Engineer: The target is an archaeal HicB family antitoxin from a type II toxin-antitoxin system: MSDGDPTERSSTDPDLPAGWTVWNDEPEGRRILAYRPDVFDGDEFPPACMPTLYVAAGAPNRPASEAEYGTTRVWRVEFFLEPEVELVPARTYDTREEAVAGARELAAEFARGELDYRGAYQVPREEYFDELDELTGE

The starting binder is a nanobody: QVQLVQSGGGLVQAGGSLRLSCAASVRSFFGFFVGWYRQAPGKQRELVADIISSRHADYADSGKGRFTISRDNAKNTVYLQMNRLKPEDTAVYYCHAVSIANDELDAWGQGTQVTVSS

Predicted structure:
Amino acid sequence: MSDGDPTERSSTDPDLPAGWTVWNDEPEGRRILAYRPDVFDGDEFPPACMPTLYVAAGAPNRPASEAEYGTTRVWRVEFFLEPEVELVPARTYDTREEAVAGARELAAEFARGELDYRGAYQVPREEYFDELDELTGE
Amino acid sequence: QVQLVQSGGGLVQAGGSLRLSCAASVRSFFGFFVGWYRQAPGKQRELVADIISSRHADYADSGKGRFTISRDNAKNTVYLQMNRLKPEDTAVYYCHAVSIANDELDAWGQGTQVTVSS
Repeated sequence: MSDGDPTERSSTDPDLPAGWTVWNDEPEGRRILAYRPDVFDGDEFPPACMPTLYVAAGAPNRPASEAEYGTTRVWRVEFFLEPEVELVPARTYDTREEAVAGARELAAEFARGELDYRGAYQVPREEYFDELDELTGE
Repeated sequence: QVQLVQSGGGLVQAGGSLRLSCAASVRSFFGFFVGWYRQAPGKQRELVADIISSRHADYADSGKGRFTISRDNAKNTVYLQMNRLKPEDTAVYYCHAVSIANDELDAWGQGTQVTVSS
């Protein structure tokens, strides 16, 4: 553990696993983590392929409404490789703190190469899978 | 590099509905954070709703429960459906897109007037 290690770029969080950055963090709201935005920048691989962890209030796949917002609050973590490709089923939590911790655990599993991104697709994406193999550590 | 063209808007009586559209003129704006903002006369521009994907939308309190943001990936278009409109919703509405990978890549739409009469 290294206290005080400097990070030069904004959105870098020293508590995150390698390759993950904080794209958006609203103090009592959403938190969005992006994996290797320097790789998925539109040159070789498009931003649409950038692995993303999304922490938000509310149940998965459920539009917010004024009535629902005023009753019960759950927190969800969604992990997607592309907007329509979930890597794991969405997870729900009772508090934001628990959801943030859950997202960090998923980020670490991904960075270690422990999640099966090939299984998330019906057709091969060989160049993409090869890049993910190279970026994640095993 | 991203050009956004807005449509929709206009004059509507309180309680009515409008649908705003924001179309990208590039191949795709997947990986963009797309939002709707509004600016009433004499006020600062404020976020109304934003969306990353069809399932990842968020709303400001002022329109929560009345407004729905949605995305049609085939048309590279984001919509704002506004229901039960109030005179307080009168403003110029702007769409904004910013790349998640490179936040220097952003674009604003030209703006569209929404006027809600009482």

How does it sit?

Analyst: Every structure and binding effect here is computed by a predictive model, not measured. Numbering is sequential along each chain, with no antibody scheme, and residues are the binder's unless I say target. CDR2 lies against target Tyr54, Glu78, Phe80 and Pro83, with salt bridges to target Arg30 and Glu86. CDR3 covers target Trp23, Pro47 and Met50, while CDR1 adds contacts through Phe30 and Phe33. This is our first baseline.

Engineer: Any binding benefit from F30D, R55K, D58I and A101L?

Analyst: Phe30 rests on target Ala48 and Pro83, and Ala101 on target Asp41 and Pro47. Arg55 pairs with target Glu86, and Asp58 with target Arg30. The set is a predicted liability, with no reliable pose. Losing Asp58's charge may contribute, but no change is isolated.

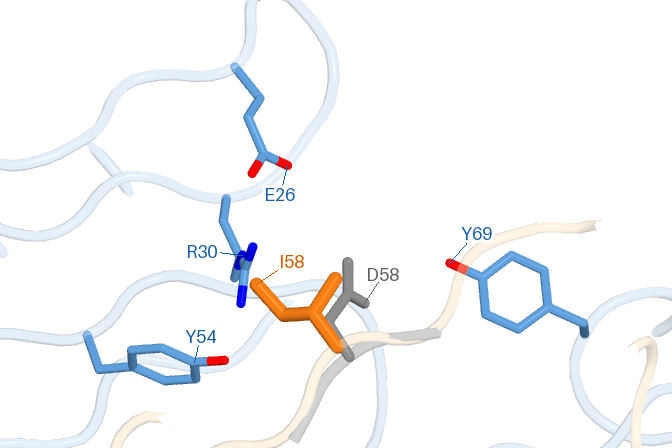
D58I laid onto the baseline pose, with the old side chain gray, the new one orange, and target Glu26, Arg30 and Tyr54 blue. Throughout, dashed lines are the polar contacts of just the one model drawn; the description keeps to bonds found in a majority of the models.

Engineer: Evaluate H56V, I100L, A101F and D103S against the baseline.

Analyst: His56 touches target Tyr54 and Phe80 and hydrogen bonds to target Glu78. Ile100 and Asp103 meet target Trp23, and Ala101 meets target Pro47. This candidate probably underperforms, and its placement is uncertain. Valine cannot make histidine's hydrogen bond, which is one possible cost.

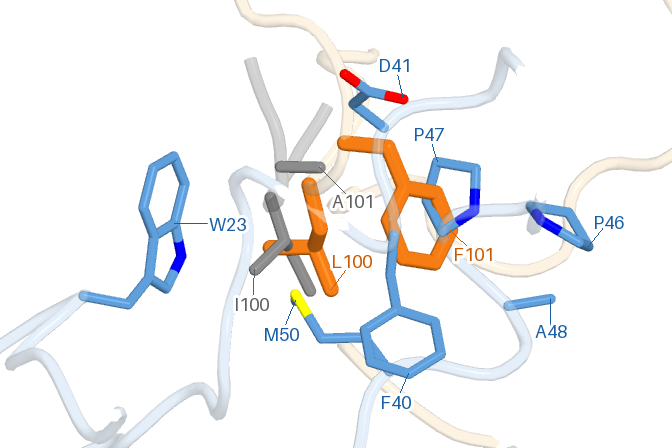
A101F and I100L laid onto the baseline pose, near target Trp23, Asp41, Pro47 and Met50.

Engineer: Summarise the binding consequence of S53R, S99G and D103S.

Analyst: Ser53 contacts target Pro83, while Ser99 grazes target Trp23 and Asp103 lies against it. Reduced binding is predicted, without a dependable pose. Arginine might crowd the site, or glycine might loosen CDR3.

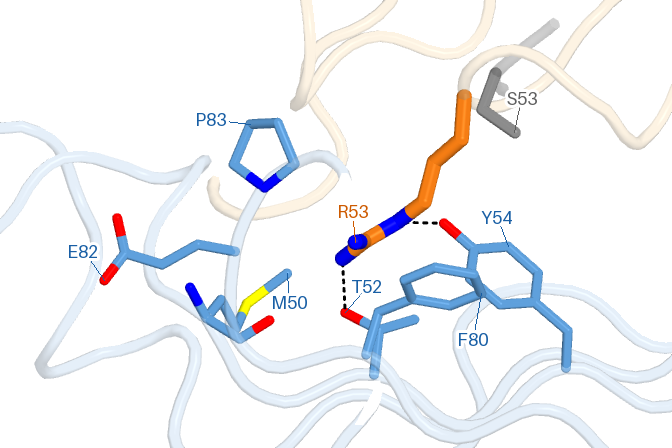
S53R with target Tyr54, Phe80 and Pro83.

Engineer: Is anything gained from F30S and D58E?

Analyst: Phe30 covers target Ala48 and Pro83. Asp58 pairs with target Arg30 but sits near the like charge of target Glu26. No benefit or harm is predicted, so the baseline stays. Glu58 hydrogen bonds to target Tyr54 and pairs with target Arg76, while Ser30 only brushes target Ala48. The new bonds apparently buy little.

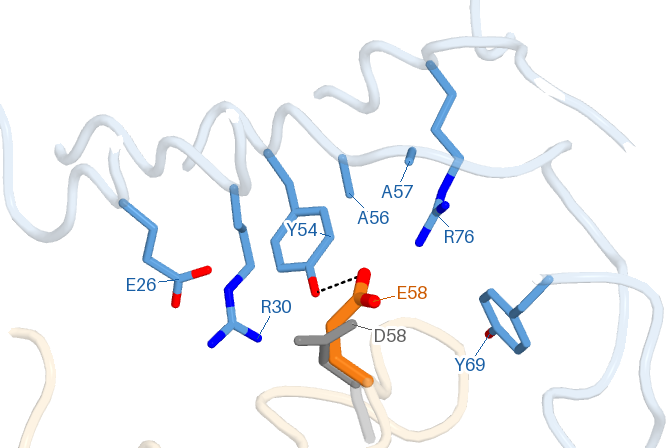
D58E with target Glu26, Arg30, Tyr54 and Arg76.

Engineer: How do F30S, S54Y and D58E compare with the baseline?

Analyst: This repeats that pair and replaces Ser54, which hydrogen bonds to target Glu84. It probably matches the baseline and is not kept. The pose shifts and Tyr54 leans on target Pro83, perhaps compensating for the lost bond.

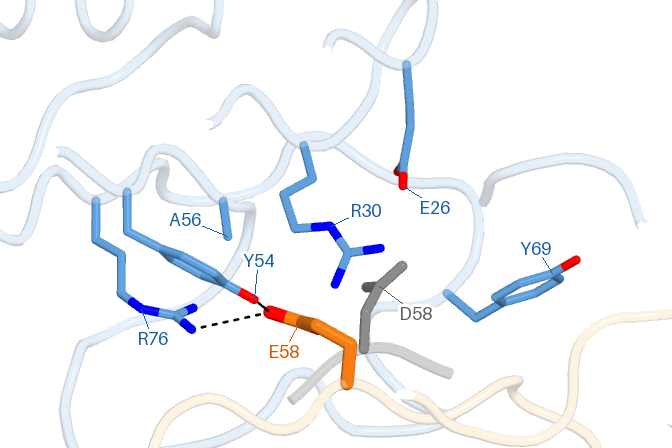
D58E beside target Arg30, Tyr54 and Arg76.

Engineer: What is the consequence of I52L and S54Y?

Analyst: Ile52 lies against target Tyr54, and Ser54 bonds to target Glu84. Binding is expected to weaken. No trustworthy pose emerges, so contacts cannot explain why.

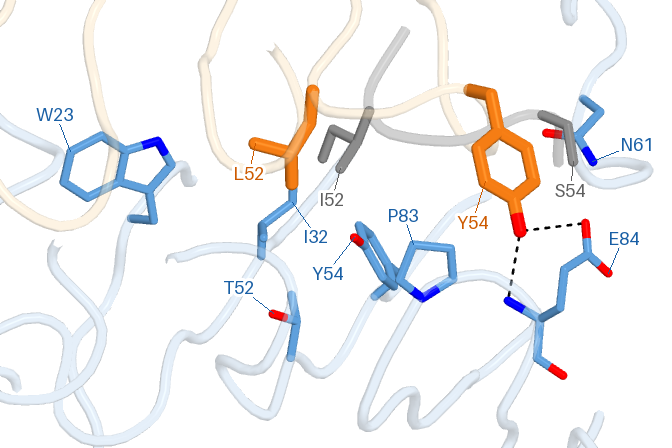
I52L and S54Y with target Ile32, Tyr54, Pro83 and Glu84.

Engineer: Any benefit from S54Y with N102S?

Analyst: Ser54 has its bond to target Glu84, whereas Asn102 has no lasting contact. None is predicted: the pair is a liability. The model cannot place it confidently, and the cause is unclear.

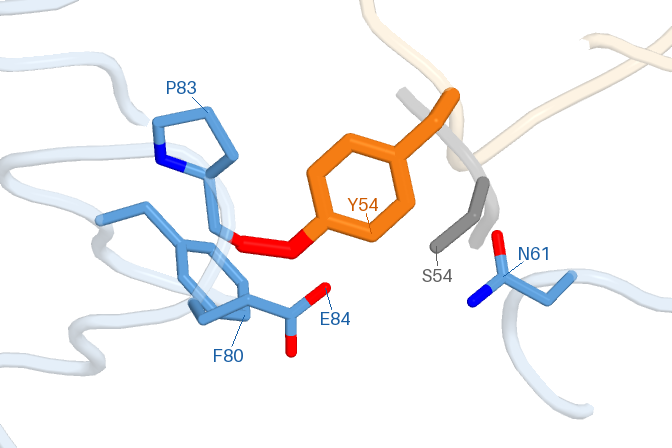
S54Y with target Asn61, Pro83 and Glu84.

Engineer: Evaluate R55L, D58N and A101L.

Analyst: Arg55 and Asp58 form salt bridges to target Glu86 and Arg30, and Ala101 sits against target Asp41 and Pro47. The candidate probably falls below the baseline, with no settled pose. Removing both charges could be responsible, as could extra bulk at 101.

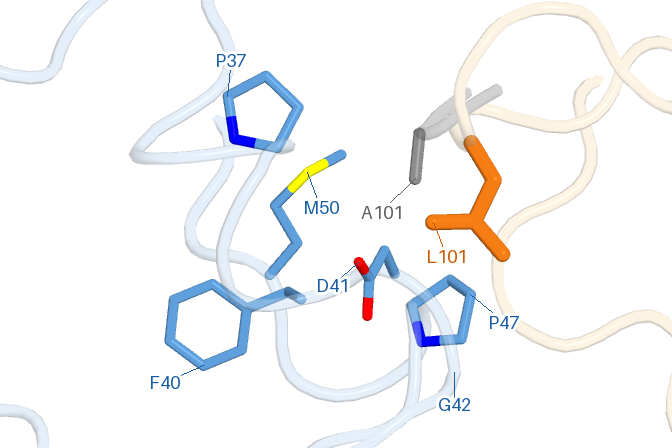
A101L with target Phe40, Asp41 and Pro47.

Engineer: Sum up I52Y, S53D and S99W.

Analyst: Ile52 meets target Tyr54, Ser53 meets target Pro83, and Ser99 skims target Trp23 and Pro47. Predicted binding is reduced, and the arrangement is unresolved. Two large rings may be hard to fit, and aspartate may suit this acidic neighbourhood poorly.

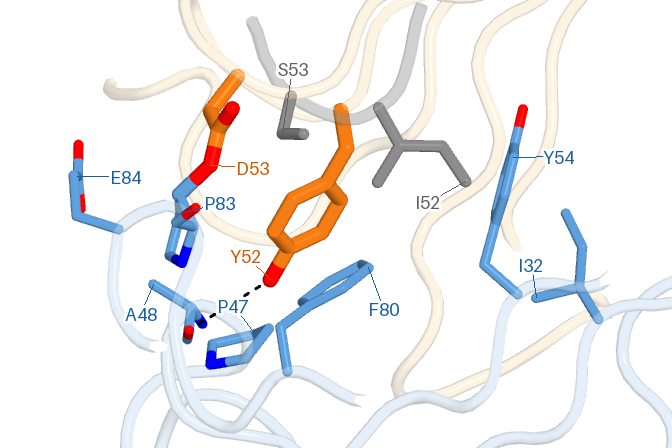
I52Y and S53D with target Tyr54, Phe80, Pro83 and Glu84.

Engineer: Does binding benefit from F29L, F33L and S54E?

Analyst: Phe29 has no stable contact, Phe33 rests on target Arg30, and Ser54 bonds to target Glu84. The prediction is neither benefit nor harm, so none is kept. In a shifted pose, Leu33 meets target Trp23, and backbone hydrogen bonds link Arg55 to target Asn61 and Ile100 to target Trp23. These may offset repulsion between Glu54 and target Glu84.

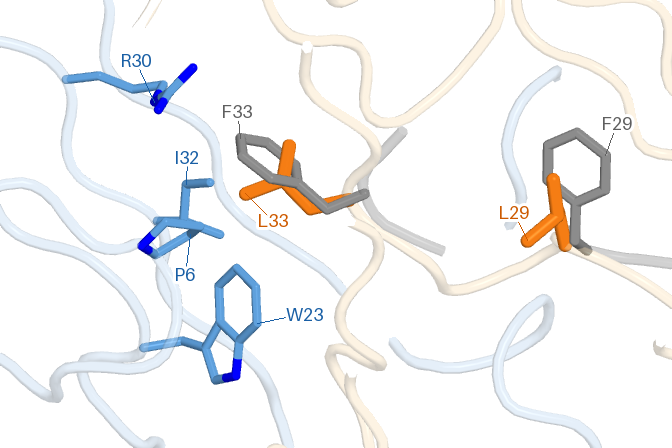
F33L and F29L with target Trp23, Arg30 and Ile32.

Engineer: Weigh D58E and D106E against the baseline.

Analyst: Asp58 pairs with target Arg30, and Asp106 has no regular partner. The candidate probably ties, leaving the baseline in place. Glu58 bonds to target Tyr54 but makes no salt bridge, and Glu106 grazes target Arg9. Target Trp23 gains contacts with Phe33 and Ile100 but loses Asp103, plausibly an even trade.

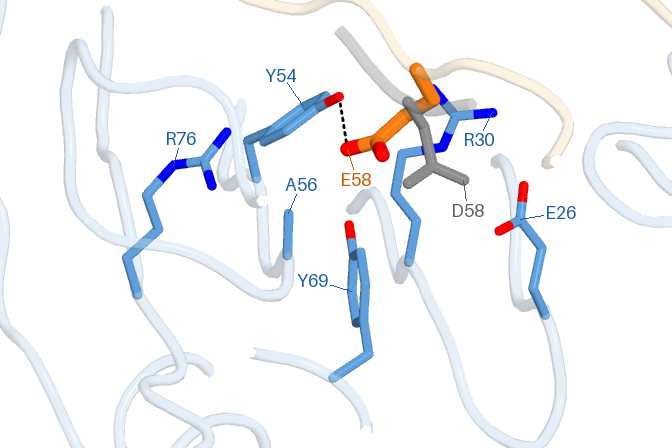
D58E with target Glu26, Arg30 and Tyr54.

Engineer: What do G31L, F33W and S54P mean for binding?

Analyst: Gly31 lightly touches target Pro47 and Ala48, Phe33 meets target Arg30, and Ser54 bonds to target Glu84. Modelled binding drops, with no convincing pose. Added bulk or proline's backbone restriction could disturb the loops.

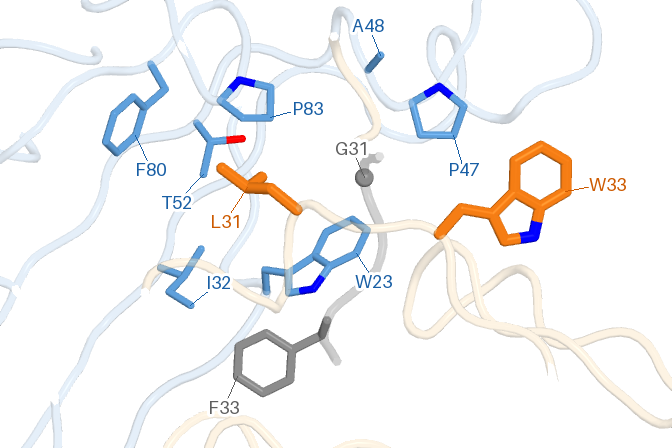
G31L and F33W with target Trp23, Ile32, Pro47 and Ala48.

Engineer: Any benefit from F30S, S53T and D58E?

Analyst: Phe30 and Ser53 both touch target Pro83, and Asp58 pairs with target Arg30. Yes, there is a predicted benefit, and all three enter the baseline. Thr53 reaches target Phe80 as well as Pro83. The pose shifts, bringing Ile52 onto target Ile32 and breaking Ser54's bond. Since F30S with D58E is neutral, S53T appears decisive in this combination, probably because its extra methyl group improves packing.

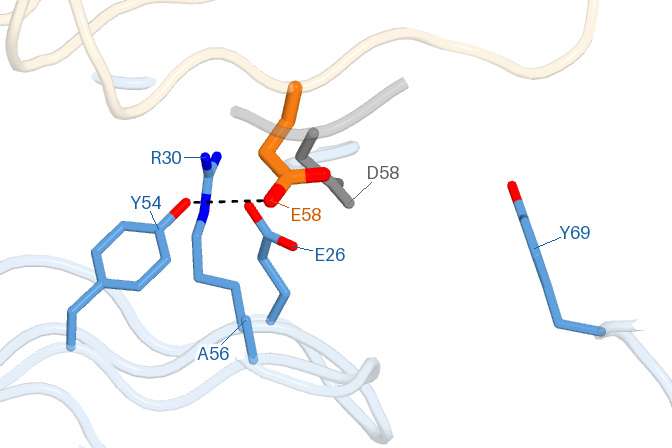
D58E near target Arg30, Tyr54 and Ala56.

Engineer: How do V98A and E104L compare with that baseline?

Analyst: Val98 lies against target Trp23, and Glu104 has no persistent contact. The candidate probably outperforms it and becomes the baseline. Ala98 just brushes target Arg9, and Leu104 has no steady partner, but Phe33 gains contact with target Arg30 and Ile32 as the pose moves. A smaller residue at 98 may let the binder resettle, or shedding a negative charge may help against an acidic target.

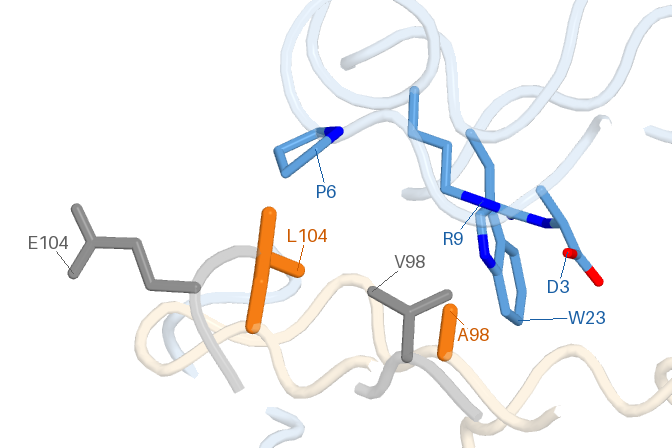
V98A and E104L with target Pro6, Arg9 and Trp23.

Engineer: Summarise the effect of I52F, R55N, H56I and A57I.

Analyst: Ile52 contacts target Ile32 and Tyr54, and Arg55 now bonds to the backbone of target Pro83. His56 holds target Tyr54, Glu78 and Phe80, while Ala57 skims target Tyr54. Predicted binding is greatly reduced, with no credible pose. Losing hydrogen bonds while reshaping CDR2's packing is a likely cause.

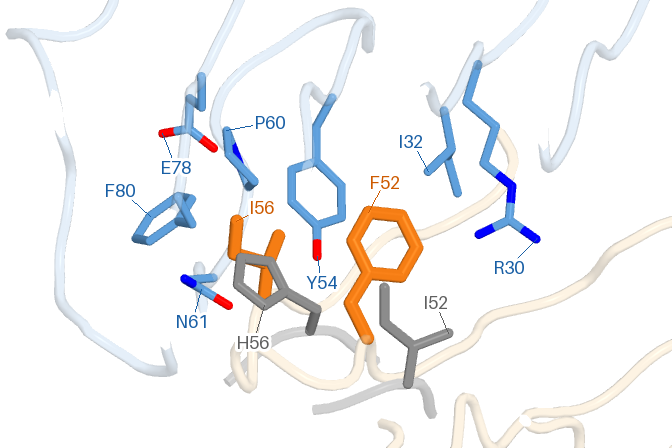
H56I and I52F with target Ile32, Tyr54, Glu78 and Phe80.

Engineer: Is there any gain from F33L, I52L, S54Y and D106E?

Analyst: Phe33 now contacts target Arg9, Asn24, Arg30 and Ile32, and Ile52 target Ile32 and Tyr54. Ser54 grazes target Glu84, and Asp106 has no steady partner. Yes, a gain is predicted, and all four carry forward. In a shifted pose, Leu33 meets target Trp23 and Arg30, Leu52 keeps the same partners, Tyr54 rests on target Pro83, and Glu106 brushes target Pro6. Ile100 also reaches target Ala34. I52L with S54Y fares worse in the starting design, so their effect seems to depend on the surrounding sequence.

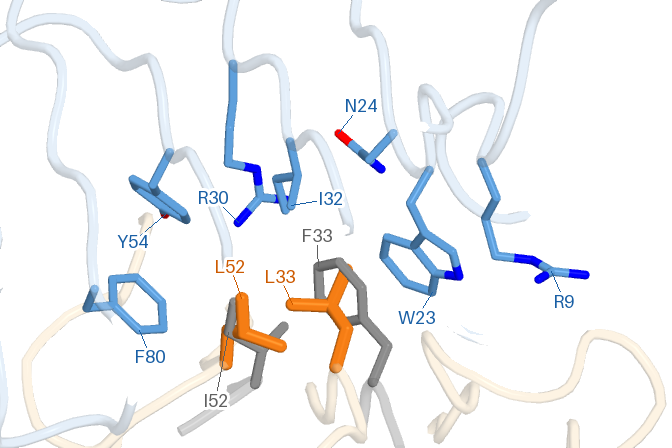
F33L and I52L with target Trp23, Arg30, Ile32 and Tyr54.

Engineer: Evaluate N102S, L105E and E106G against the baseline.

Analyst: Asn102 and Leu105 lack lasting contacts, and Glu106 only skims target Pro6. The candidate probably outperforms the baseline and replaces it. Ser102 makes a backbone hydrogen bond with target Trp23, Glu105 meets target Thr7, and Gly106 has no stable contact. Leu104 gains target Pro6 and Arg9, and Ile100 gains target Thr52, though Tyr54 leaves target Pro83. CDR3 may seat better as a whole. No single change earns the credit, and N102S also appears in an earlier losing pair.

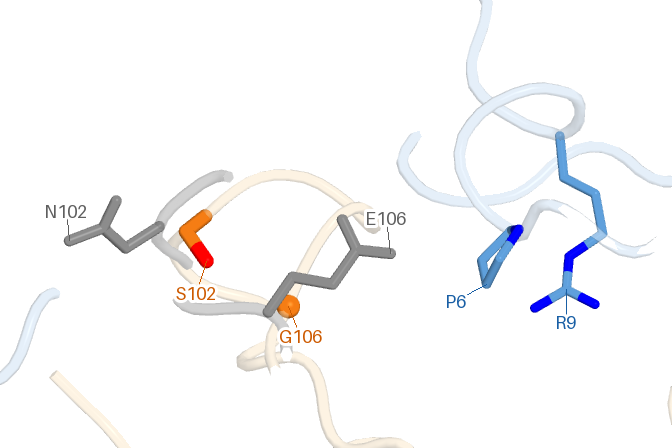
E106G and N102S with target Pro6 and Arg9.

Engineer: Which design comes out best overall?

Analyst: That one, which has a confidently modelled interface and is predicted to bind far better than the start: QVQLVQSGGGLVQAGGSLRLSCAASVRSFSGFLVGWYRQAPGKQRELVADILTYRHAEYADSGKGRFTISRDNAKNTVYLQMNRLKPEDTAVYYCHAASIASDLEGAWGQGTQVTVSS

It carries F30S, F33L, I52L, S53T, S54Y, D58E, V98A, N102S, E104L, L105E and D106G.

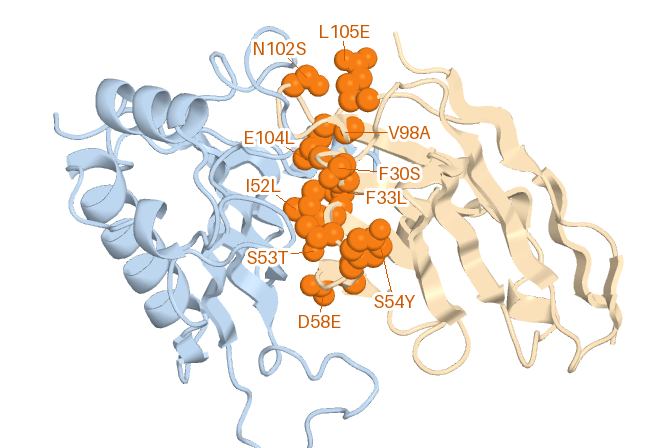
The final complex, with the target pale blue, the binder pale orange, and side chains that differ from the start as orange spheres.

Engineer: What does this target want from a binder?

Analyst: The predictions favor aliphatic side chains around target Trp23, supplied by Leu33, Ala98, Ile100 and Leu104, with backbone hydrogen bonds involving Ser99 and Ser102. Small Ala101 fits against target Asp41 and Pro47. Leu104, His96 and framework Tyr37 and Trp108 gather around target Pro6.

In CDR2, they favor an aliphatic residue at 52 against target Tyr54, threonine at 53 against target Phe80 and Pro83, and histidine at 56 for packing and its bond to target Glu78. Threonine has the clearest individual support. Asp50, Arg55 and Glu58 supply charges complementary to target Arg30, Glu86 and Arg76, respectively.

They disfavor candidates with aromatics at 52, charges at 53, larger residues at 101, replacements for Arg55 or His56, or no acid at 58. Those warnings all come from combined changes, so each is tentative, and a change that fares poorly in one design can still belong in a better one.